# Mutating a nanobody against a DUF1934 protein

The target is a DUF1934 domain-containing protein from an Oscillospiraceae bacterium.

Target sequence: MKDNAIISLKTLQNIEGESEVNEIELKTKGTFAQKNGKFYIIYEESELTGFEDTTTTIKVTDDMVSMTRSGKFNSRMVFKCGQKRLCSYETPYGVIPVAVNPTRLESKLSEDGGQVNIEYTLDIDNSEYLRNRLNLTVEKTVG

Starting nanobody, numbered sequentially along the chain: QVQLVESGGGLVQPGRSLRLSCAASGYTLSNAHVAWYRQAPGKQRELVASIPLGRYTKYADSVKGRFTISRDNGKNTVYLQMNSLKPEDTAVYYCNVNGKDYWGQGTQVTVSS

Predicted complex (target, then binder):
């Protein structure tokens, strides 16, 4: 698969009710494609993120974003506002039930790339509630 | 490459506490999944505590309520606070990053009267 883009993901994360914010960043090469009005962003995870031998596919439509990991670690998170969805999230230390509740979904993608912004909460094993603000940026490369 | 150095073990009486540390080099812990394992003589290495996602912590039933895993990203260090220690906790303790089959020397914890 030929890399044609630089994929940047930045997530600001905090525990509900706390002011401390953790920033998580990833910048990697990947593939950006448009097909039938839908956008696909594909990149390989690495040992440094803990998801070695795992491909991440982000599919963006008018009202939905899905993030699917496939390979050594498998999961699927679906972001559609107004819908709380369950995910069996695989980690190196076990599978964790997670509920995903998106509160804002904004996509400004075109054939040239662009940005996606997602605000959502995670309910992790009914014991930890995280607020997440994700910014995804796609920059097509020349080459 | 990645280097993990465990410390803080020792010989203690039942009911006492110890705090284990794991210093990592060649690897940044802030985005990593971290865990502590232990291995008693003649037994397989077992998962004791982990931070598998975000700041969520998970524990083996045998240590729940007594042990606390944490990390200090500024010091690139993972901790295991062990309270109310029992003879059954006697083992070599190892930290682990991202589930990799890569292990330091470990640190011996011996709980004996």
């Amino acid at each position: 698969m030929k890399d044609n883009a630089i994929i940047s993901l930045k997530t600001l994360q905090n525990i509900e009710g706390e002011s401390e914010v953790n920033e998580i960043e990833l910048k990697t090469k990947g593939t950006f494609a448009q097909k039938n009005g839908k956008f696909y962003i594909i990149y390989e995870e690495s040992e440094l993120t803990g998801f070695e031998d795992t491909t991440t596919t982000i599919k963006v439509t008018d009202d939905m974003v899905s993030m699917t990991r496939s390979g050594k670690f498998n999961s699927r998170m679906v972001f559609k506002c107004g819908q709380k969805r369950l995910c069996s999230y695989e980690t190196p230390y076990g599978v964790i039930p997670v509920a995903v509740n998106p509160t804002r979904l904004e996509s400004k993608l075109s054939e040239d790339g662009g940005q996606v912004n997602i605000e959502y909460t995670l309910d992790i094993d009914n014991s930890e509630y995280l607020r997440n603000r994700l910014n995804l940026t796609v920059e097509k490369t020349v080459g | 490459q990645v280097q993990l150095v465990e410390s803080g073990g020792g010989l203690v009486q039942p009911g006492r506490s110890l705090r284990l540390s794991c210093a990592a080099s060649g690897y940044t812990l802030s985005n990593a999944h971290v865990a502590w394992y232990r291995q008693a003589p003649g037994k397989q290495r077992e998962l004791v505590a982990s931070i598998p996602l975000g700041r969520y912590t998970k524990y083996a039933d045998s240590v729940k309520g007594r042990f606390t895993i944490s990390r200090d990203n500024g010091k690139n260090t993972v901790y295991l606070q062990m309270n109310s220690l029992k003879p059954e906790d006697t083992a070599v303790y190892y930290c682990n990053v991202n589930g990799k089959d890569y292990w330091g020397q470990g640190t011996q914890v011996t709980v004996s009267s």

All structures and binding outcomes here are computed estimates, and none has been measured.

## Contacts around target Ile96 and Tyr93

Does p.Gly54Asp/p.Tyr56Ser retain, exceed or fall short of the predicted binding of the parent sequence, the best design so far?

Result: It falls far short, with no reliable pose. In the parent's CDR2, Gly54 grazes target Gln13, while Tyr56 rests against target Ile96 and Ile124 and hydrogen-bonds to Asp125. Serine probably cannot cover that hydrophobic patch, though the added charge may also matter.

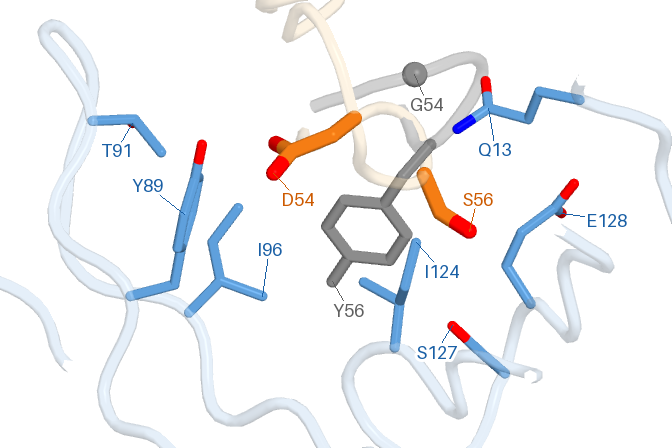
Binder p.Gly54Asp/p.Tyr56Ser on the parent pose near target Gln13, Ile96 and Ile124, with old side chains gray, new ones orange and target residues blue. Dashes in these pictures mark polar contacts in a single prediction; some don't hold up in repeat predictions, and the text doesn't count them.

Does p.Tyr27Phe/p.Gly99Lys make the nanobody a weaker binder?

Result: Yes, it is predicted to be much weaker, and its placement is uncertain. CDR1's Tyr27 hydrogen-bonds to the backbone of target Glu47, which phenylalanine's ring cannot do. CDR3's Gly99 bonds to target Tyr93 through its backbone, so a lysine there may be crowded.

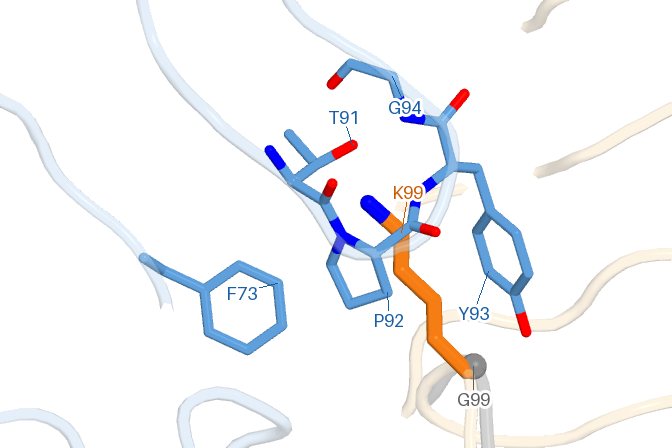
Binder p.Gly99Lys on the parent pose near target Phe73 and Tyr93.

Would you expect p.Asn31Arg/p.His33Phe to help the nanobody engage the target?

Result: No, predicted engagement is about the same. In CDR1, Arg31 replaces Asn31's glancing contacts with a hydrogen bond to target Glu23's backbone. Phe33 keeps His33's contacts with target Phe51, Pro92 and Tyr93 and adds Gly50 and Thr91, but loses a backbone bond to Tyr93. Gains and losses may cancel.

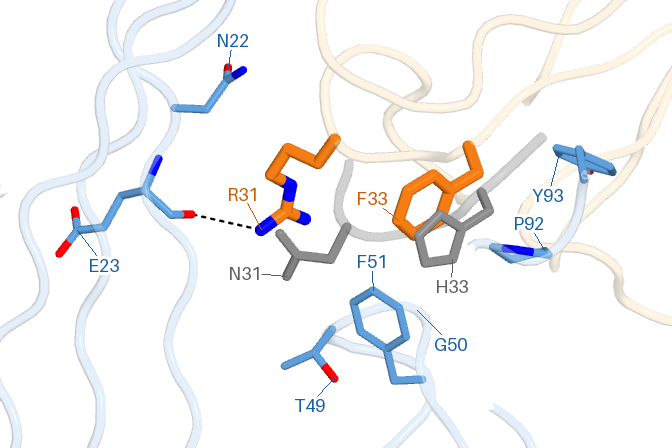
Binder p.Asn31Arg/p.His33Phe near target Glu23, Phe51 and Tyr93.

How does p.His33Phe/p.Leu53Asn compare with the parent sequence?

Result: Its predicted binding falls far short, without a dependable pose. CDR2's Leu53 lies against target Tyr89 and Ile124, a poor setting for polar asparagine. That is the likelier cause, since Phe33 is tolerated alongside Arg31.

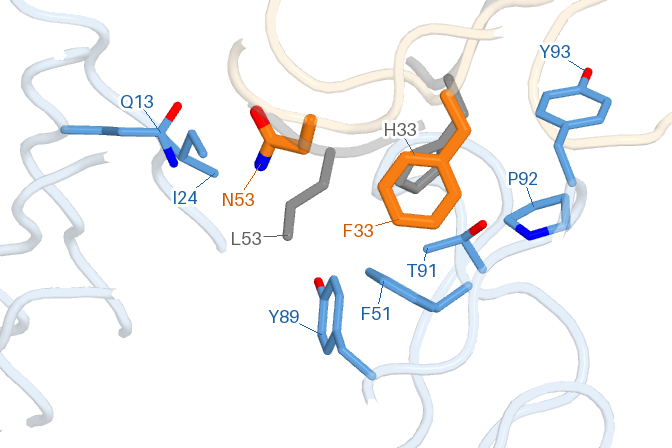
Binder p.His33Phe/p.Leu53Asn near target Phe51, Tyr89 and Tyr93.

## CDR2 and the target's strands

Does p.Tyr27Thr/p.Pro52Phe weaken binding?

Result: No, it strengthens predicted binding, and this variant becomes the parent sequence. Thr27 gives up Tyr27's contacts with target Glu47 and Leu48. In CDR2, Phe52 keeps proline's contacts with target Thr91 and Ile96 and also reaches Tyr89, while binder His33 gains a hydrogen bond to Tyr89. The larger ring plausibly fills this surface better, though neither mutation is tested alone.

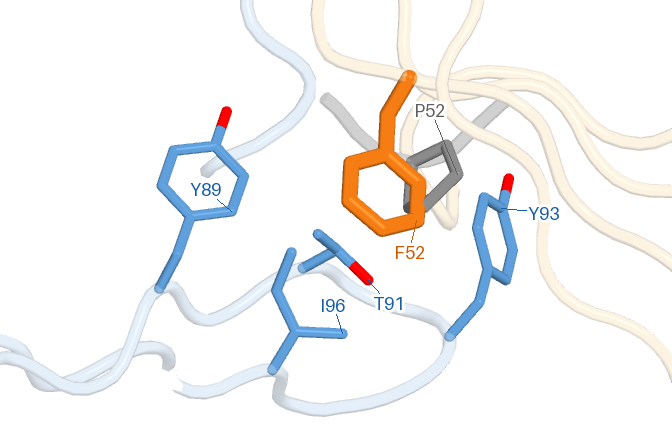
Binder p.Pro52Phe near target Tyr89, Thr91 and Ile96.

Should p.Ala35Thr/p.Arg55Lys help engagement?

Result: No, it should hinder it severely, and the model finds no convincing pose. CDR1's Ala35 sits against target Tyr93, where branched threonine may not fit. CDR2's Arg55 forms a salt bridge with target Glu18; lysine keeps the charge but has less reach.

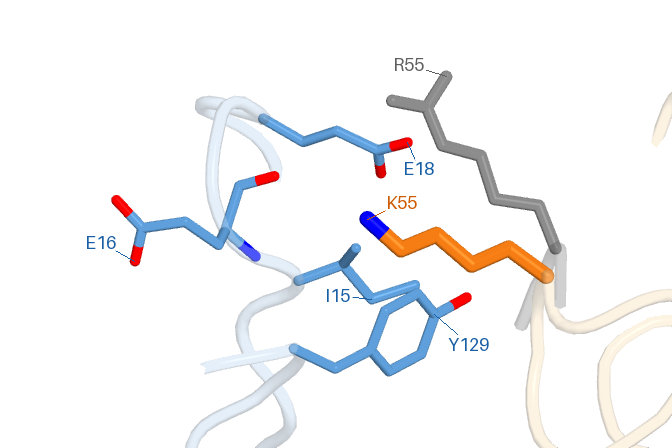
Binder p.Arg55Lys on the parent pose near target Glu18 and Tyr129.

Does p.Gly54Tyr/p.Tyr56Asn match the parent sequence?

Result: Its predicted binding falls far short. Tyr54 reaches well beyond glycine, hydrogen-bonding to target Gln13 and Asn22. Asn56 bonds to target Ser127 but gives up Tyr56's contacts with Ile96 and Tyr129, and binder His33 and Leu53 both lose target Tyr89. New contacts at the edge apparently cannot replace these central ones.

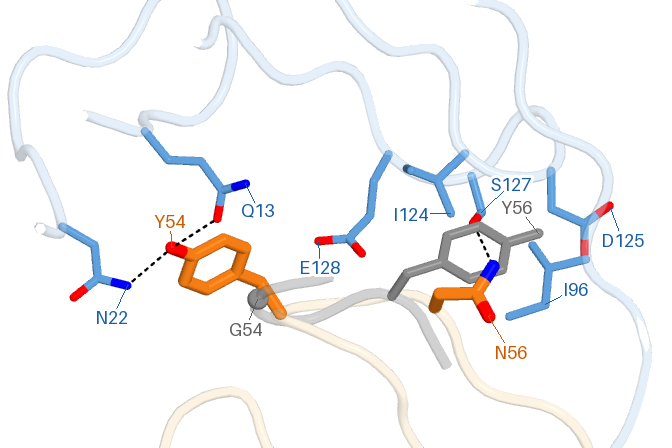
Binder p.Gly54Tyr/p.Tyr56Asn near target Gln13, Asn22, Ile96 and Ser127.

Does p.Leu53Asn/p.Gly54Asn make a weaker binder?

Result: Yes, a far weaker one in the prediction, with no trustworthy pose. Binder Leu53 touches target Tyr89 and makes a backbone bond to Tyr129, which Gly54 just brushes. The asparagines remove hydrophobic surface and glycine's flexibility, and either loss could matter.

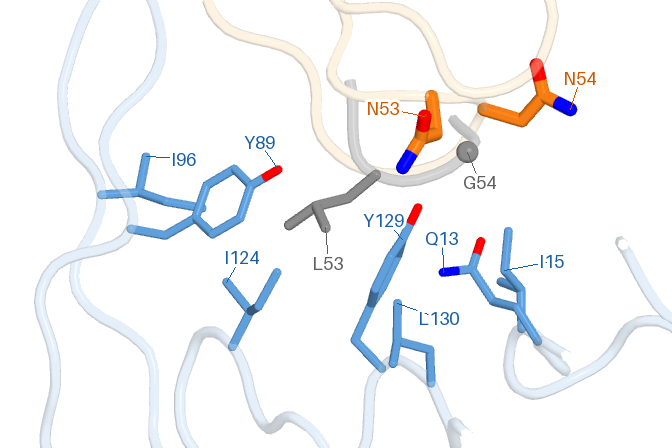
Binder p.Leu53Asn/p.Gly54Asn on the parent pose near target Tyr89 and Tyr129.

Would you expect p.Leu53Gln/p.Tyr56Glu to help?

Result: No, it should greatly hinder engagement, and the pose is unresolved. Binder Leu53 and Tyr56 together cover target Tyr89, Ile96, Ile124 and Tyr129. Burying an amide and a negative charge against that largely nonpolar surface is probably costly.

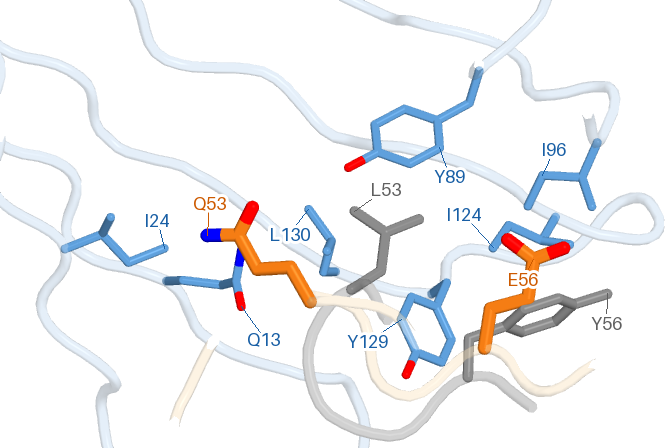
Binder p.Leu53Gln/p.Tyr56Glu on the parent pose near target Tyr89, Ile96 and Ile124.

Does p.Phe52Met/p.Leu53Ile retain, exceed or fall short of the parent's binding?

Result: It is predicted to fall short. The pose shifts: Met52 touches target Thr91 and Tyr93 but loses Phe52's contacts with Tyr89 and Ile96, and Ile53 meets target Thr49 instead of Tyr89. Both replacements are hydrophobic, so shape seems to matter too.

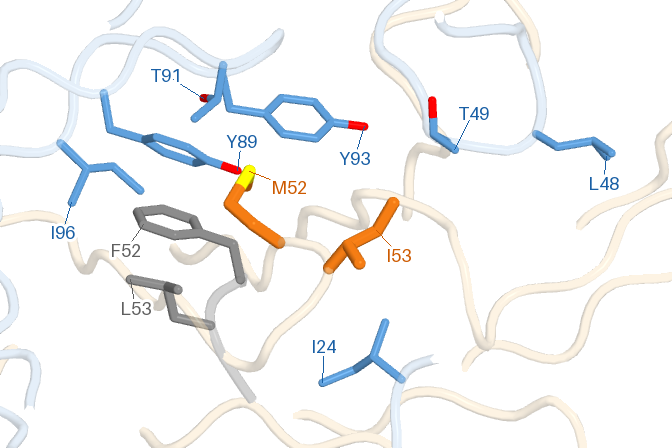
Binder p.Phe52Met/p.Leu53Ile near target Thr49, Tyr89 and Thr91.

## Target loops around Glu47 and Phe51

Does p.Thr27Tyr/p.Lys100Gly weaken binding?

Result: No, predicted binding is stronger, and both mutations enter the parent sequence. Where Thr27 has no lasting contact, the restored Tyr27 lies against target Glu47 and hydrogen-bonds to Glu52. In CDR3, Lys100 only skims those glutamates, and Gly100 just grazes target Lys72. Binder Asn98 also gains a bond to Glu52. Removing the lysine may make room for this arrangement, but the credit cannot be divided.

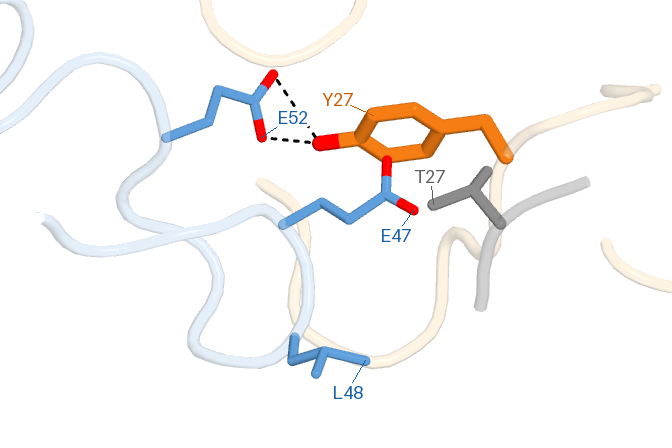
Binder p.Thr27Tyr near target Glu47, Leu48 and Glu52.

Should p.His33Tyr/p.Arg55Lys improve engagement?

Result: No, it should hinder it badly, and no credible pose emerges. Binder His33 now nestles among target Phe51, Phe73, Thr91 and Tyr93, hydrogen-bonding to Tyr89 and the Gly50 backbone. Tyrosine may be too large there, while Lys55 may again disturb the salt bridge to target Glu18.

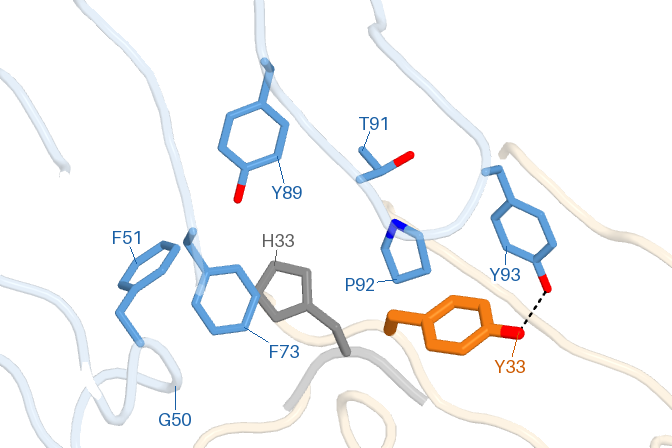
Binder p.His33Tyr near target Gly50, Phe51, Phe73 and Tyr89.

How does p.His33Met/p.Val34Trp compare with the parent sequence?

Result: Its predicted binding falls far short. Met33 still touches target Phe51, Thr91 and Tyr93 but lacks histidine's hydrogen bonds, and binder Tyr27 loses its bond to target Glu52. Trp34, like valine, hardly reaches target Tyr93, so its bulk may instead distort CDR1.

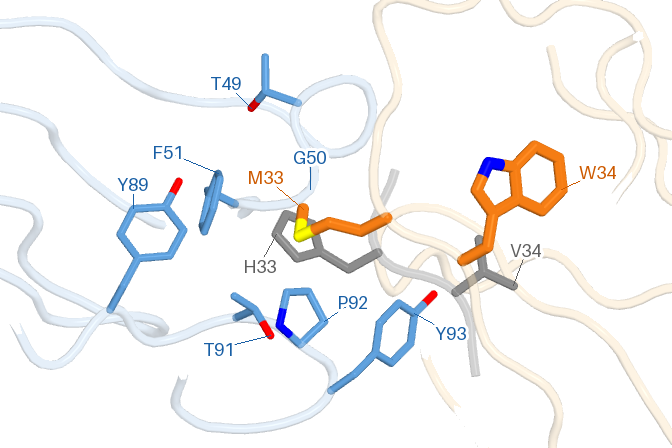
Binder p.His33Met/p.Val34Trp near target Phe51, Tyr89 and Tyr93.

## Where CDR1 and CDR2 flank target Tyr89

Does p.Leu53Ile/p.Arg55Glu make a weaker binder?

Result: Yes, a much weaker one by prediction, which cannot be placed reliably. Glu55 would put a negative charge where binder Arg55 pairs with target Glu18, so repulsion is likely. Isoleucine's branching may also spoil Leu53's fit against target Tyr89.

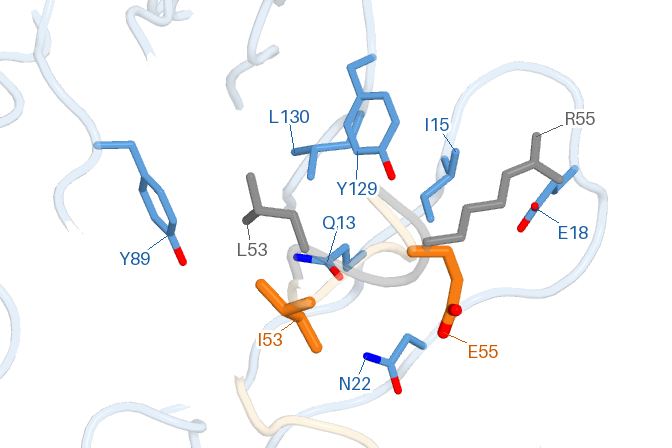
Binder p.Leu53Ile/p.Arg55Glu on the parent pose near target Glu18 and Tyr89.

Would you expect p.Thr28Ser/p.His33Phe to help?

Result: No, it should hinder engagement greatly. The pose shifts, and CDR1's Ser28, unlike threonine, contacts target Glu47 and Thr49. But Phe33 lacks histidine's bonds to target Gly50 and Tyr89, and binder Asn31 loses target Asn22, Ile24 and Leu48. The earlier tolerance of Phe33 may reflect a parent in which those histidine bonds had not formed.

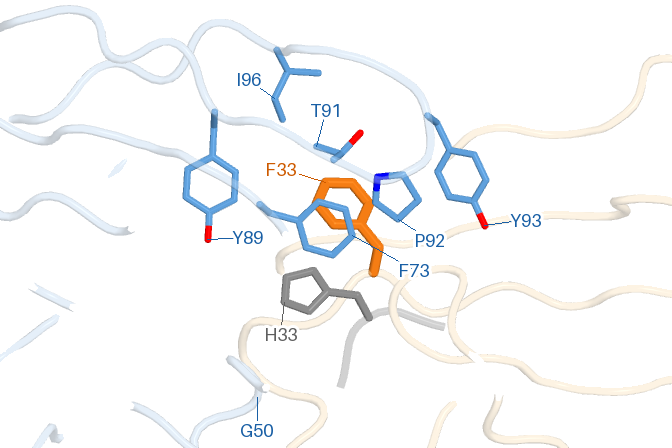
Binder p.His33Phe near target Gly50, Tyr89 and Tyr93.

Does p.Tyr27Gln/p.Leu53Thr retain the parent's binding?

Result: It falls short in the prediction. In a shifted pose, Gln27 only brushes target Leu48, giving up tyrosine's hold on Glu47 and Glu52. Thr53 trades target Tyr89 for Leu130 and a hydrogen bond to Gln13, apparently too little compensation.

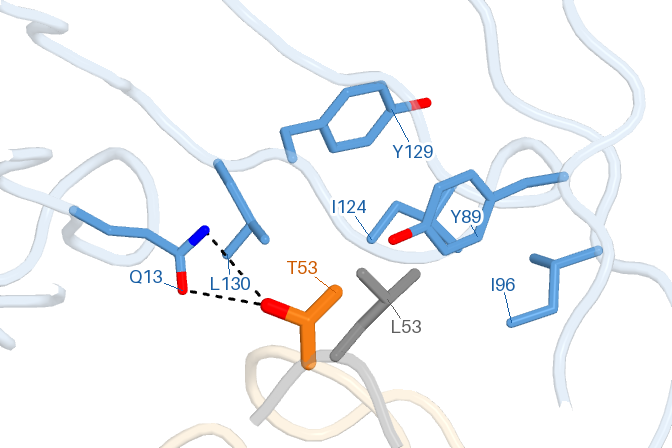
Binder p.Leu53Thr near target Gln13, Tyr89 and Leu130.

Does p.Asn31Tyr/p.Arg55Ala weaken binding?

Result: Yes, predicted binding is far weaker. The pose moves, and neither new residue keeps a stable contact. Binder Asn31's hydrogen bonds to target Asn22 and the Leu48 backbone vanish, as does Arg55's salt bridge to target Glu18. Both probably help position their loops.

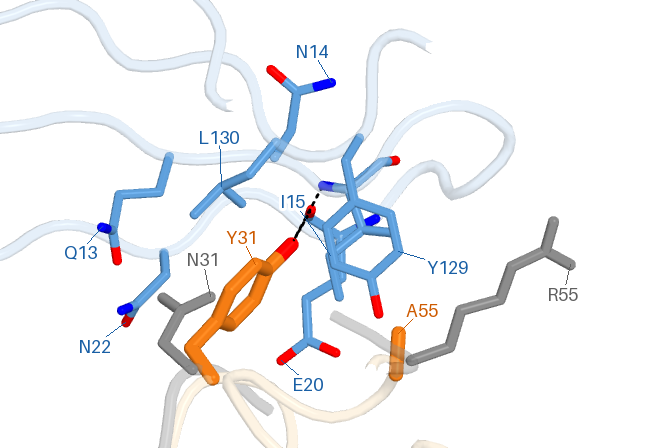
Binder p.Asn31Tyr/p.Arg55Ala near target Asn22 and Tyr129, with the old binder laid onto the new pose.

## What this target wants

The best design differs from the start by p.Pro52Phe/p.Lys100Gly, position 27 having returned to tyrosine. Its predicted binding is far better than the start's, with moderate confidence in the modelled interface.

Final nanobody: QVQLVESGGGLVQPGRSLRLSCAASGYTLSNAHVAWYRQAPGKQRELVASIFLGRYTKYADSVKGRFTISRDNGKNTVYLQMNSLKPEDTAVYYCNVNGGDYWGQGTQVTVSS

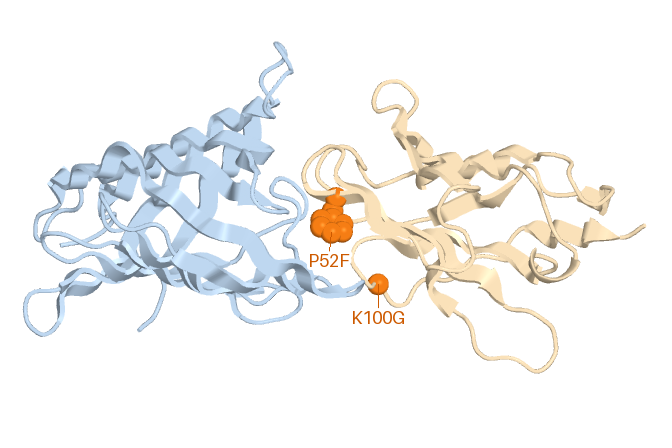
The final complex, target pale blue and binder pale orange, with side chains that differ from the start as orange spheres.

The predictions favor a close fit around target Tyr93, supplied by binder Ala35, Tyr37, Leu47, Ser50 and CDR3 residues 96 to 99. Against target Tyr89, Thr91, Ile96 and Ile124, they favor CDR2's aromatic Phe52 and Tyr56 and hydrophobic Leu53, with glycine kept at 54.

The favored polar anchors are binder His33 for target Gly50 and Tyr89, Asn31 for Asn22, Arg55 for Glu18, and Tyr27 for Glu52, accompanied by Gly100.

The predictions argue against polar replacements at binder positions 53 and 56, extra bulk at 34, 35, 54 or 99, and replacing Arg55, even with lysine. Every variant carries two mutations, so these preferences for individual positions remain inferences.